Antibody variants against 4-oxalocrotonate tautomerase

The target was 4-oxalocrotonate tautomerase from Enterobacterales: MPHINMKHFPSLTNKQRDDLASIFIHEISRIVNCPPEFISVAFEPVEPEIWMNDIYQNEILQKKQFTHTFPNYNVTTEKASK

The starting antibody Fv, with its heavy chain (HC) and light chain (LC) each numbered sequentially, was: VH: QVQLVQSGAEVKKPGSSVKVSCKASGGNFRRSVISWVRQAPGQGLEWMGWIIVNIGRTNYAQKFQGRVIITADESSNTAYMELNSLKSEDTAVYYCAKARDSPGGRLGERFTGYLSIWGQGTMVTVSS VL: DIVLTQTPLSLPVSLGDQASISCRSSQSLDYMGMLTRLHWYLQKPGQSPKLLIYKASNRASGVPDRFSGSGSGTDFTLKISRVEAEDLGVYFCSQSDNNMRLTFGAGTKLELK

All structures and effects described here came from computation, and none was measured in an experiment.

1. The replacement HC R110L, in CDR-H3, left predicted binding about level with that of the starting design. The arginine had hydrogen-bonded to target S22, whereas leucine, which has no polar side-chain group, made no lasting contact. Neighboring HC F111 now packed against S22, which may have offset the loss. The starting design remained the current lead.

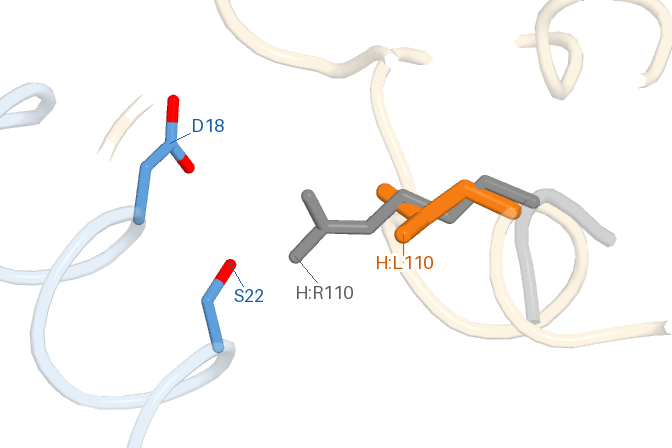
HC R110L is shown near target D18 and S22, with the old side chain in gray, the new one in orange and target residues in blue. Throughout, dashed lines are the polar contacts of just the one model drawn; a bond that most other predictions lack is treated as absent in the text.

2. With HC R57K, in CDR-H2, the predicted effect was neutral. Lysine kept the packing against target H26 but lost arginine's salt bridge to target E27, while HC T112 picked up a contact with target E37. The salt bridge seemed dispensable in this setting, and the current lead stood.

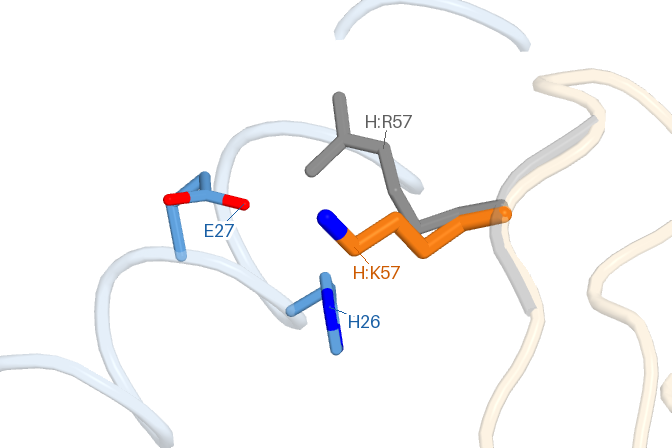
HC R57K is shown with target H26 and E27.

3. A candidate combining LC L35V and LC N98H scored about the same as the current lead. In CDR-L1, leucine had covered target P35, E37 and F38, but the shorter valine reached only P35. In CDR-L3, histidine preserved asparagine's hydrogen bonds to target S29 and N33 and added packing on both. Elsewhere, LC K55 formed a salt bridge to E37, HC E109 came close to that like-charged residue, and LC M32 left F38. Gains and losses may have cancelled, and neither replacement was kept.

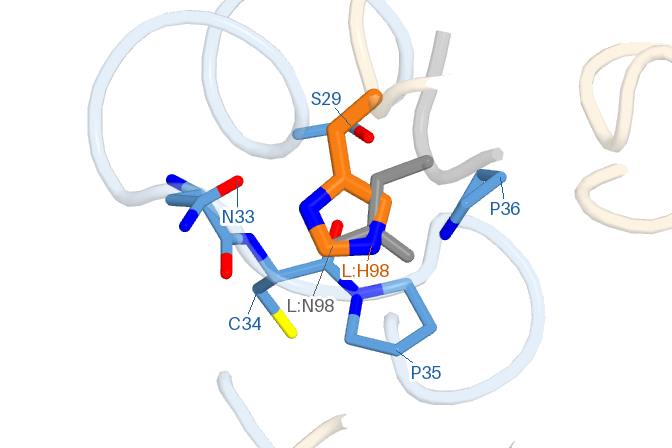
LC N98H is shown with target S29, N33, C34, P35 and P36.

4. HC G108N, in CDR-H3, was predicted to boost binding. Glycine had made no steady contact, whereas asparagine formed a hydrogen bond to the backbone of target P36. A proline's backbone can accept a hydrogen bond but cannot donate one, so an amide donor was a plausible match. This candidate became the current lead.

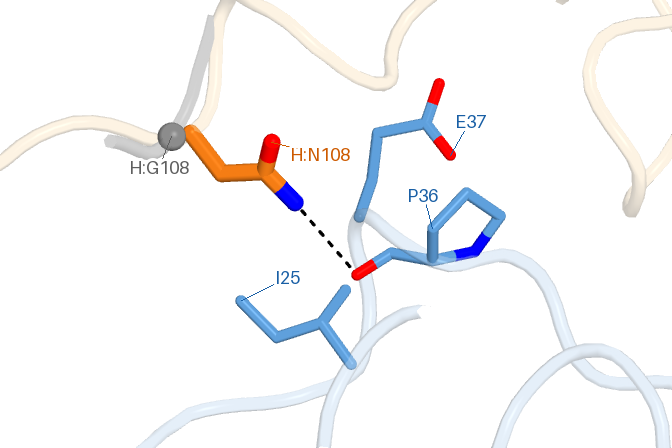
HC G108N is shown with target I25, P36 and E37.

5. Together, HC S102P and LC R37T gave a predicted gain. HC position 102, in CDR-H3, had no stable contact before or after, although proline may have stiffened the loop. In CDR-L1, threonine gave up arginine's salt bridge to target E37, and LC K55 supplied one instead. LC M32 also moved from target F38 to target M1. The contacts did not clearly explain the gain, and neither replacement could be credited alone. Both entered the current lead.

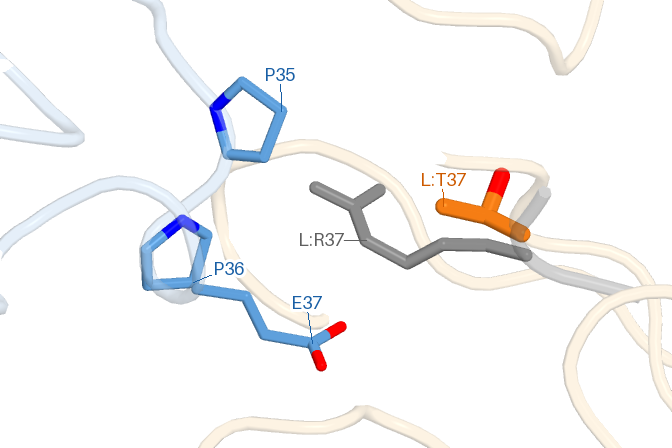
LC R37T is shown with target P35, P36 and E37.

6. For HC N108V, the predicted effect was negative. Valine packed against target E37, but its hydrocarbon side chain could not reproduce asparagine's hydrogen bond to the backbone of target P36. Since asparagine had now scored above both glycine and valine, the position appeared to reward a polar group more than simple filling of space. Asparagine was retained.

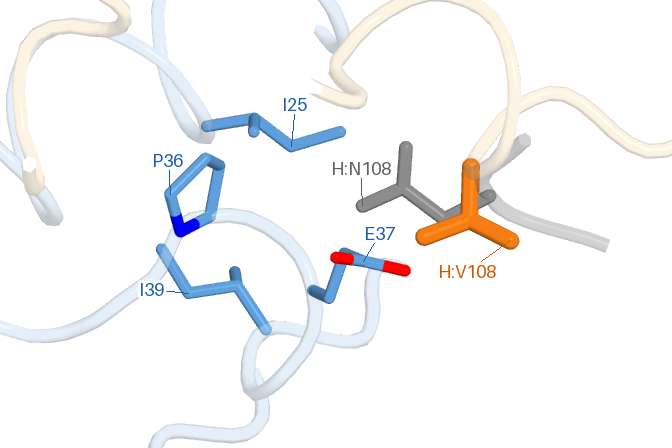
HC N108V is shown with target I25, P36, E37 and I39.

7. The pair HC N54D and HC T112S scored below the current lead. In CDR-H2, asparagine had hydrogen-bonded to target D19, target S22 and the backbone of target D18. Aspartate kept only the bond to S22 and placed a negative charge beside D19. In CDR-H3, serine only grazed target E37, against which threonine had packed. Charge repulsion was a likely cause, though this candidate could not separate the two replacements, and it was set aside.

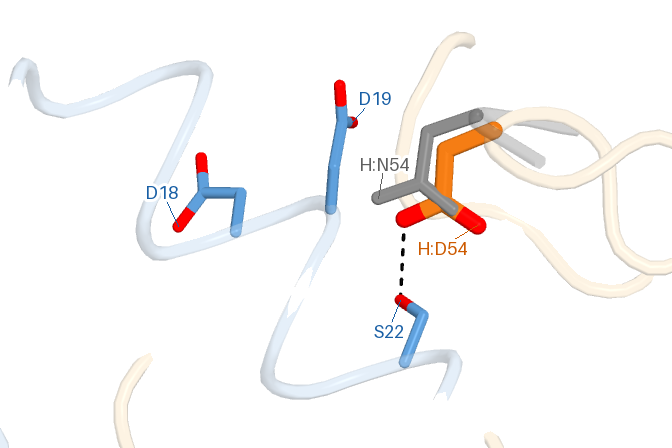
HC N54D is shown with target D18, D19 and S22.

8. HC F111L was predicted to diminish binding. The phenylalanine in CDR-H3 had spanned target I25 and P36, whereas leucine touched only I25. A new backbone hydrogen bond from LC N98 to target S29 did not make up the difference. The broad aromatic ring probably suited this nonpolar patch because it could reach both residues, and it stayed in the current lead.

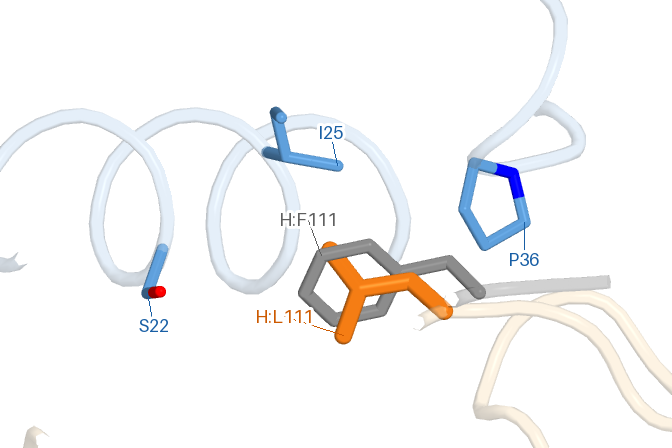
HC F111L is shown with target S22, I25 and P36.

9. Predicted binding changed little with HC R110S. Like leucine earlier, serine lost arginine's hydrogen bond to target S22, and HC N108 also lost its bond to target P36. Meanwhile, HC L107 settled against target A21 and I25, and HC F111 against S22. Position 110 thus seemed tolerant, perhaps because its neighbors in the loop could compensate. The current lead was unchanged.

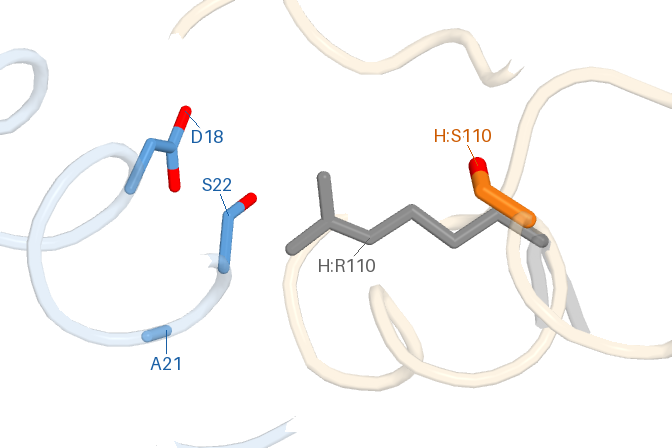
HC R110S is shown with target D18, A21 and S22.

10. HC T112R brought a predicted loss. Arginine packed against target E37 as threonine had, but formed no salt bridge despite their opposite charges. The candidate even gained a hydrogen bond from HC N108 to the backbone of target I39, and packing of LC M32 on target F38, so the contacts did not account for the result. The long side chain may have been hard to accommodate, and it was not adopted.

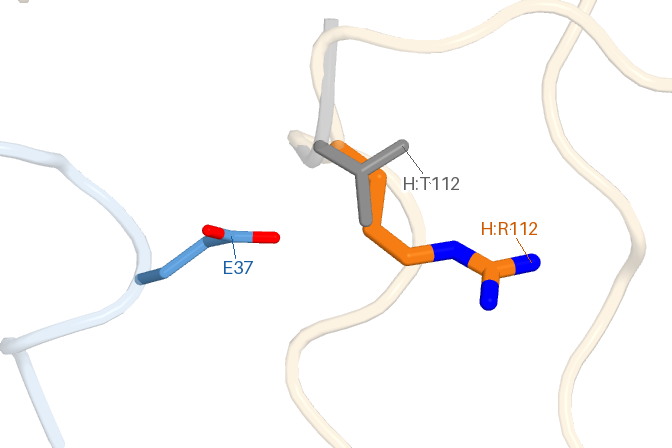
HC T112R is shown with target E37.

11. Combining HC I55H with HC F111T produced a large predicted loss. Isoleucine in CDR-H2 had lain against target D19, S22 and I23, and phenylalanine against target I25 and P36. The candidate could not be placed reliably on the target, so its new contacts were unknown. Making two hydrophobic residues more polar at once may have removed much of the interface's support, but the share of each was unresolved. Both were discarded.

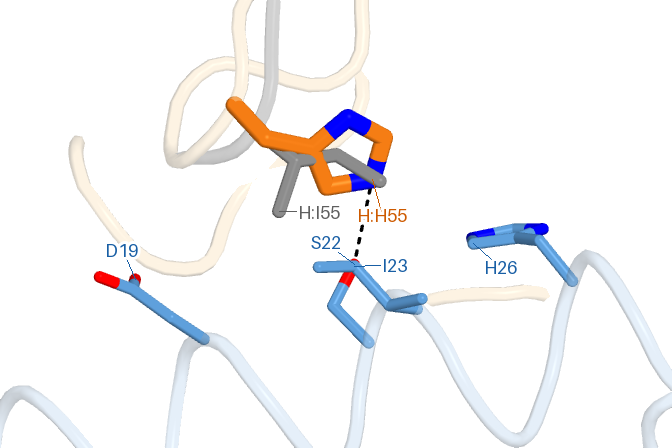
HC I55H is shown with target D19, S22, I23 and H26.

12. The predicted effect of HC I52L with HC N54D, both in CDR-H2, was negative. Leucine packed on target H26 just as isoleucine had. Aspartate again lost the hydrogen bonds to target D18 and D19, kept the one to S22, and sat near the like charge of D19. Two candidates with this aspartate had now scored lower, suggesting that the acidic patch preferred a neutral amide, although neither tested it alone. The current lead stood.

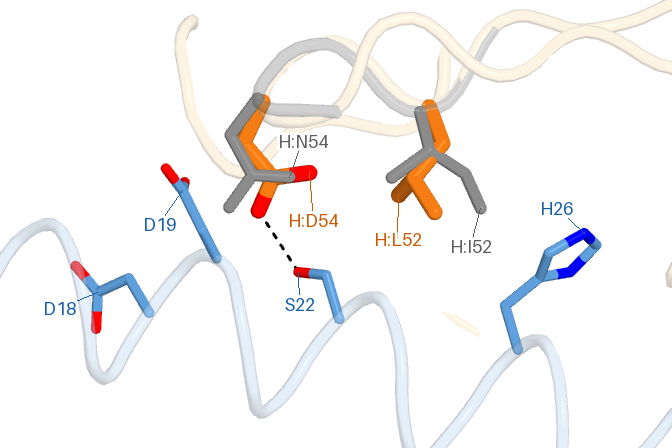
HC N54D and HC I52L are shown with target D18, D19, S22 and H26.

13. HC R31N, in CDR-H1, made no appreciable difference to predicted binding. Arginine's salt bridge to target D18 gave way to a hydrogen bond and packing with the same residue. A neutral polar partner apparently served D18 about as well as a charged one. The replacement was not carried forward.

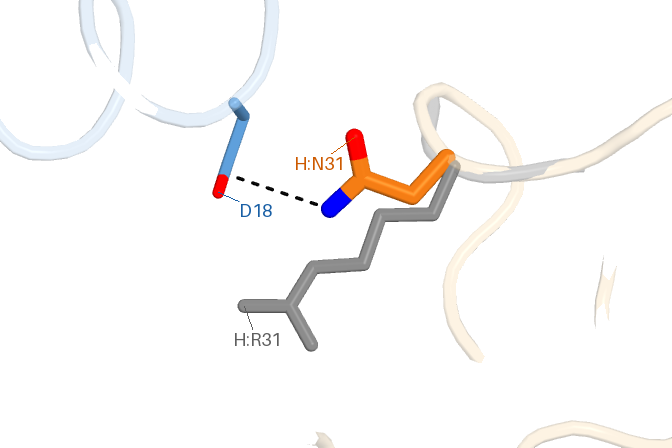
HC R31N is shown with target D18.

14. A candidate carrying HC I55G and LC N99D scored far below the current lead. Glycine removed the side chain that had packed on target D19, S22 and I23, while the asparagine replaced in CDR-L3 had only brushed target R30. No dependable binding arrangement emerged from the model. Both large losses had involved HC I55, which pointed to an important packing role, though each included a second replacement. The candidate was dropped.

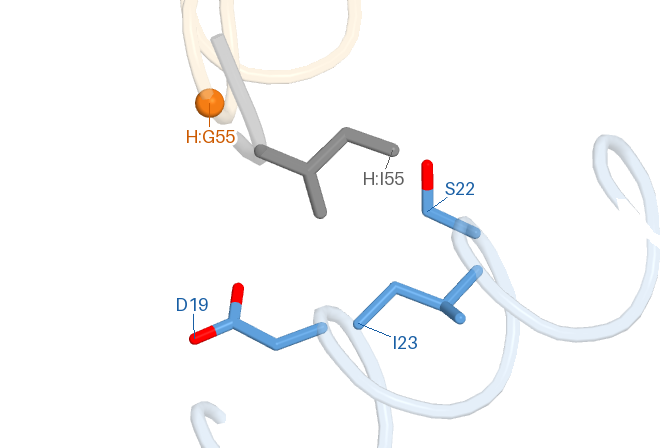
HC I55G is shown with target D19, S22 and I23.

15. On its own, HC T112S gave a predicted gain. Serine packed on target E37 like threonine, while HC N108 added a hydrogen bond to the backbone of target I39 and LC M32 regained target F38. Those additions had also appeared with arginine, so they could not explain the gain by themselves. The order of serine above threonine above arginine suggested that a small side chain fitted best. The result also implicated HC N54D in the loss seen with candidate 7. This candidate became the current lead.

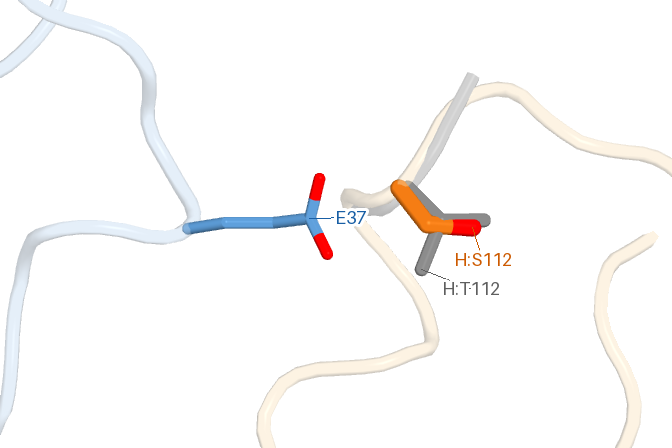
HC T112S is shown with target E37.

16. HC G105N, in CDR-H3, was predicted to diminish binding. Neither glycine nor asparagine made a steady contact, but HC S112 lost its packing on target E37 and HC R31 its packing on target D18, while HC N108 gained a contact with E37. The effect seemed indirect, possibly because the loop relied on glycine's backbone freedom. Glycine was kept.

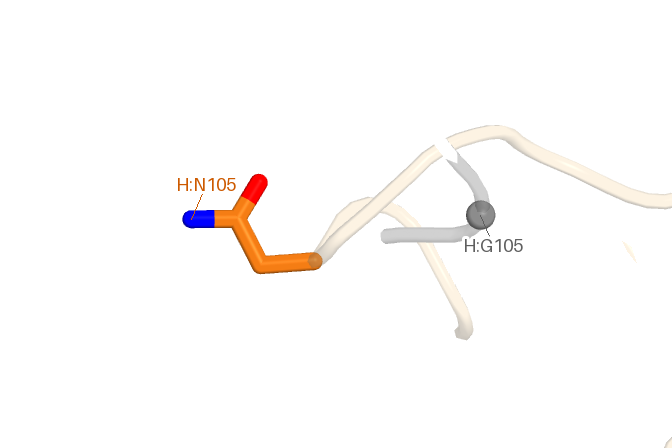
HC G105N is shown with the previous binder overlaid on the new pose, and no target residue is near enough to be drawn.

The best design overall was candidate 15, which carried HC S102P, HC G108N, HC T112S and LC R37T. It scored far above the starting design in predicted binding, although its modelled interface was only moderately certain.

Its sequence was: VH: QVQLVQSGAEVKKPGSSVKVSCKASGGNFRRSVISWVRQAPGQGLEWMGWIIVNIGRTNYAQKFQGRVIITADESSNTAYMELNSLKSEDTAVYYCAKARDPPGGRLNERFSGYLSIWGQGTMVTVSS VL: DIVLTQTPLSLPVSLGDQASISCRSSQSLDYMGMLTTLHWYLQKPGQSPKLLIYKASNRASGVPDRFSGSGSGTDFTLKISRVEAEDLGVYFCSQSDNNMRLTFGAGTKLELK

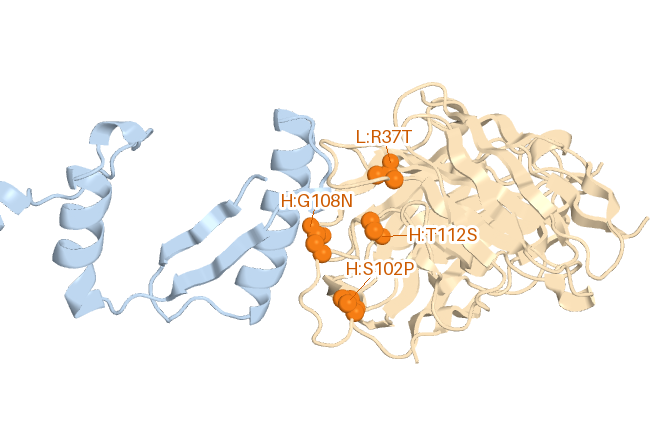
The whole final complex is shown with the target in pale blue, the binder in pale orange and the side chains that differ from the start as orange spheres.

Taken together, the predictions favored hydrophobic packing supported by neutral hydrogen bonds. Along the target helix, they favored a neutral amide at HC 54 beside D18, D19 and S22, and a branched hydrophobic residue at HC 55 against I23, although both inferences rested on paired replacements. In CDR-H3, they favored an aromatic ring at HC 111 across target I25 and P36, asparagine at HC 108 facing the backbone of P36 and I39, and a small serine at HC 112 beside E37. The final model also had HC W50, I52 and R57 against target H26, LC N98 at target N33 to P35, and the hydrophobic residues of CDR-L1 around target F38, though the needs of these positions were less well tested.

Individual salt bridges from HC 31, HC 57 and LC 37 appeared replaceable, and HC 110 tolerated both leucine and serine. The predictions argued against a negative charge beside target D19, smaller or more polar substitutes for HC I55 and HC F111, valine at HC 108, arginine at HC 112, and asparagine in place of HC G105.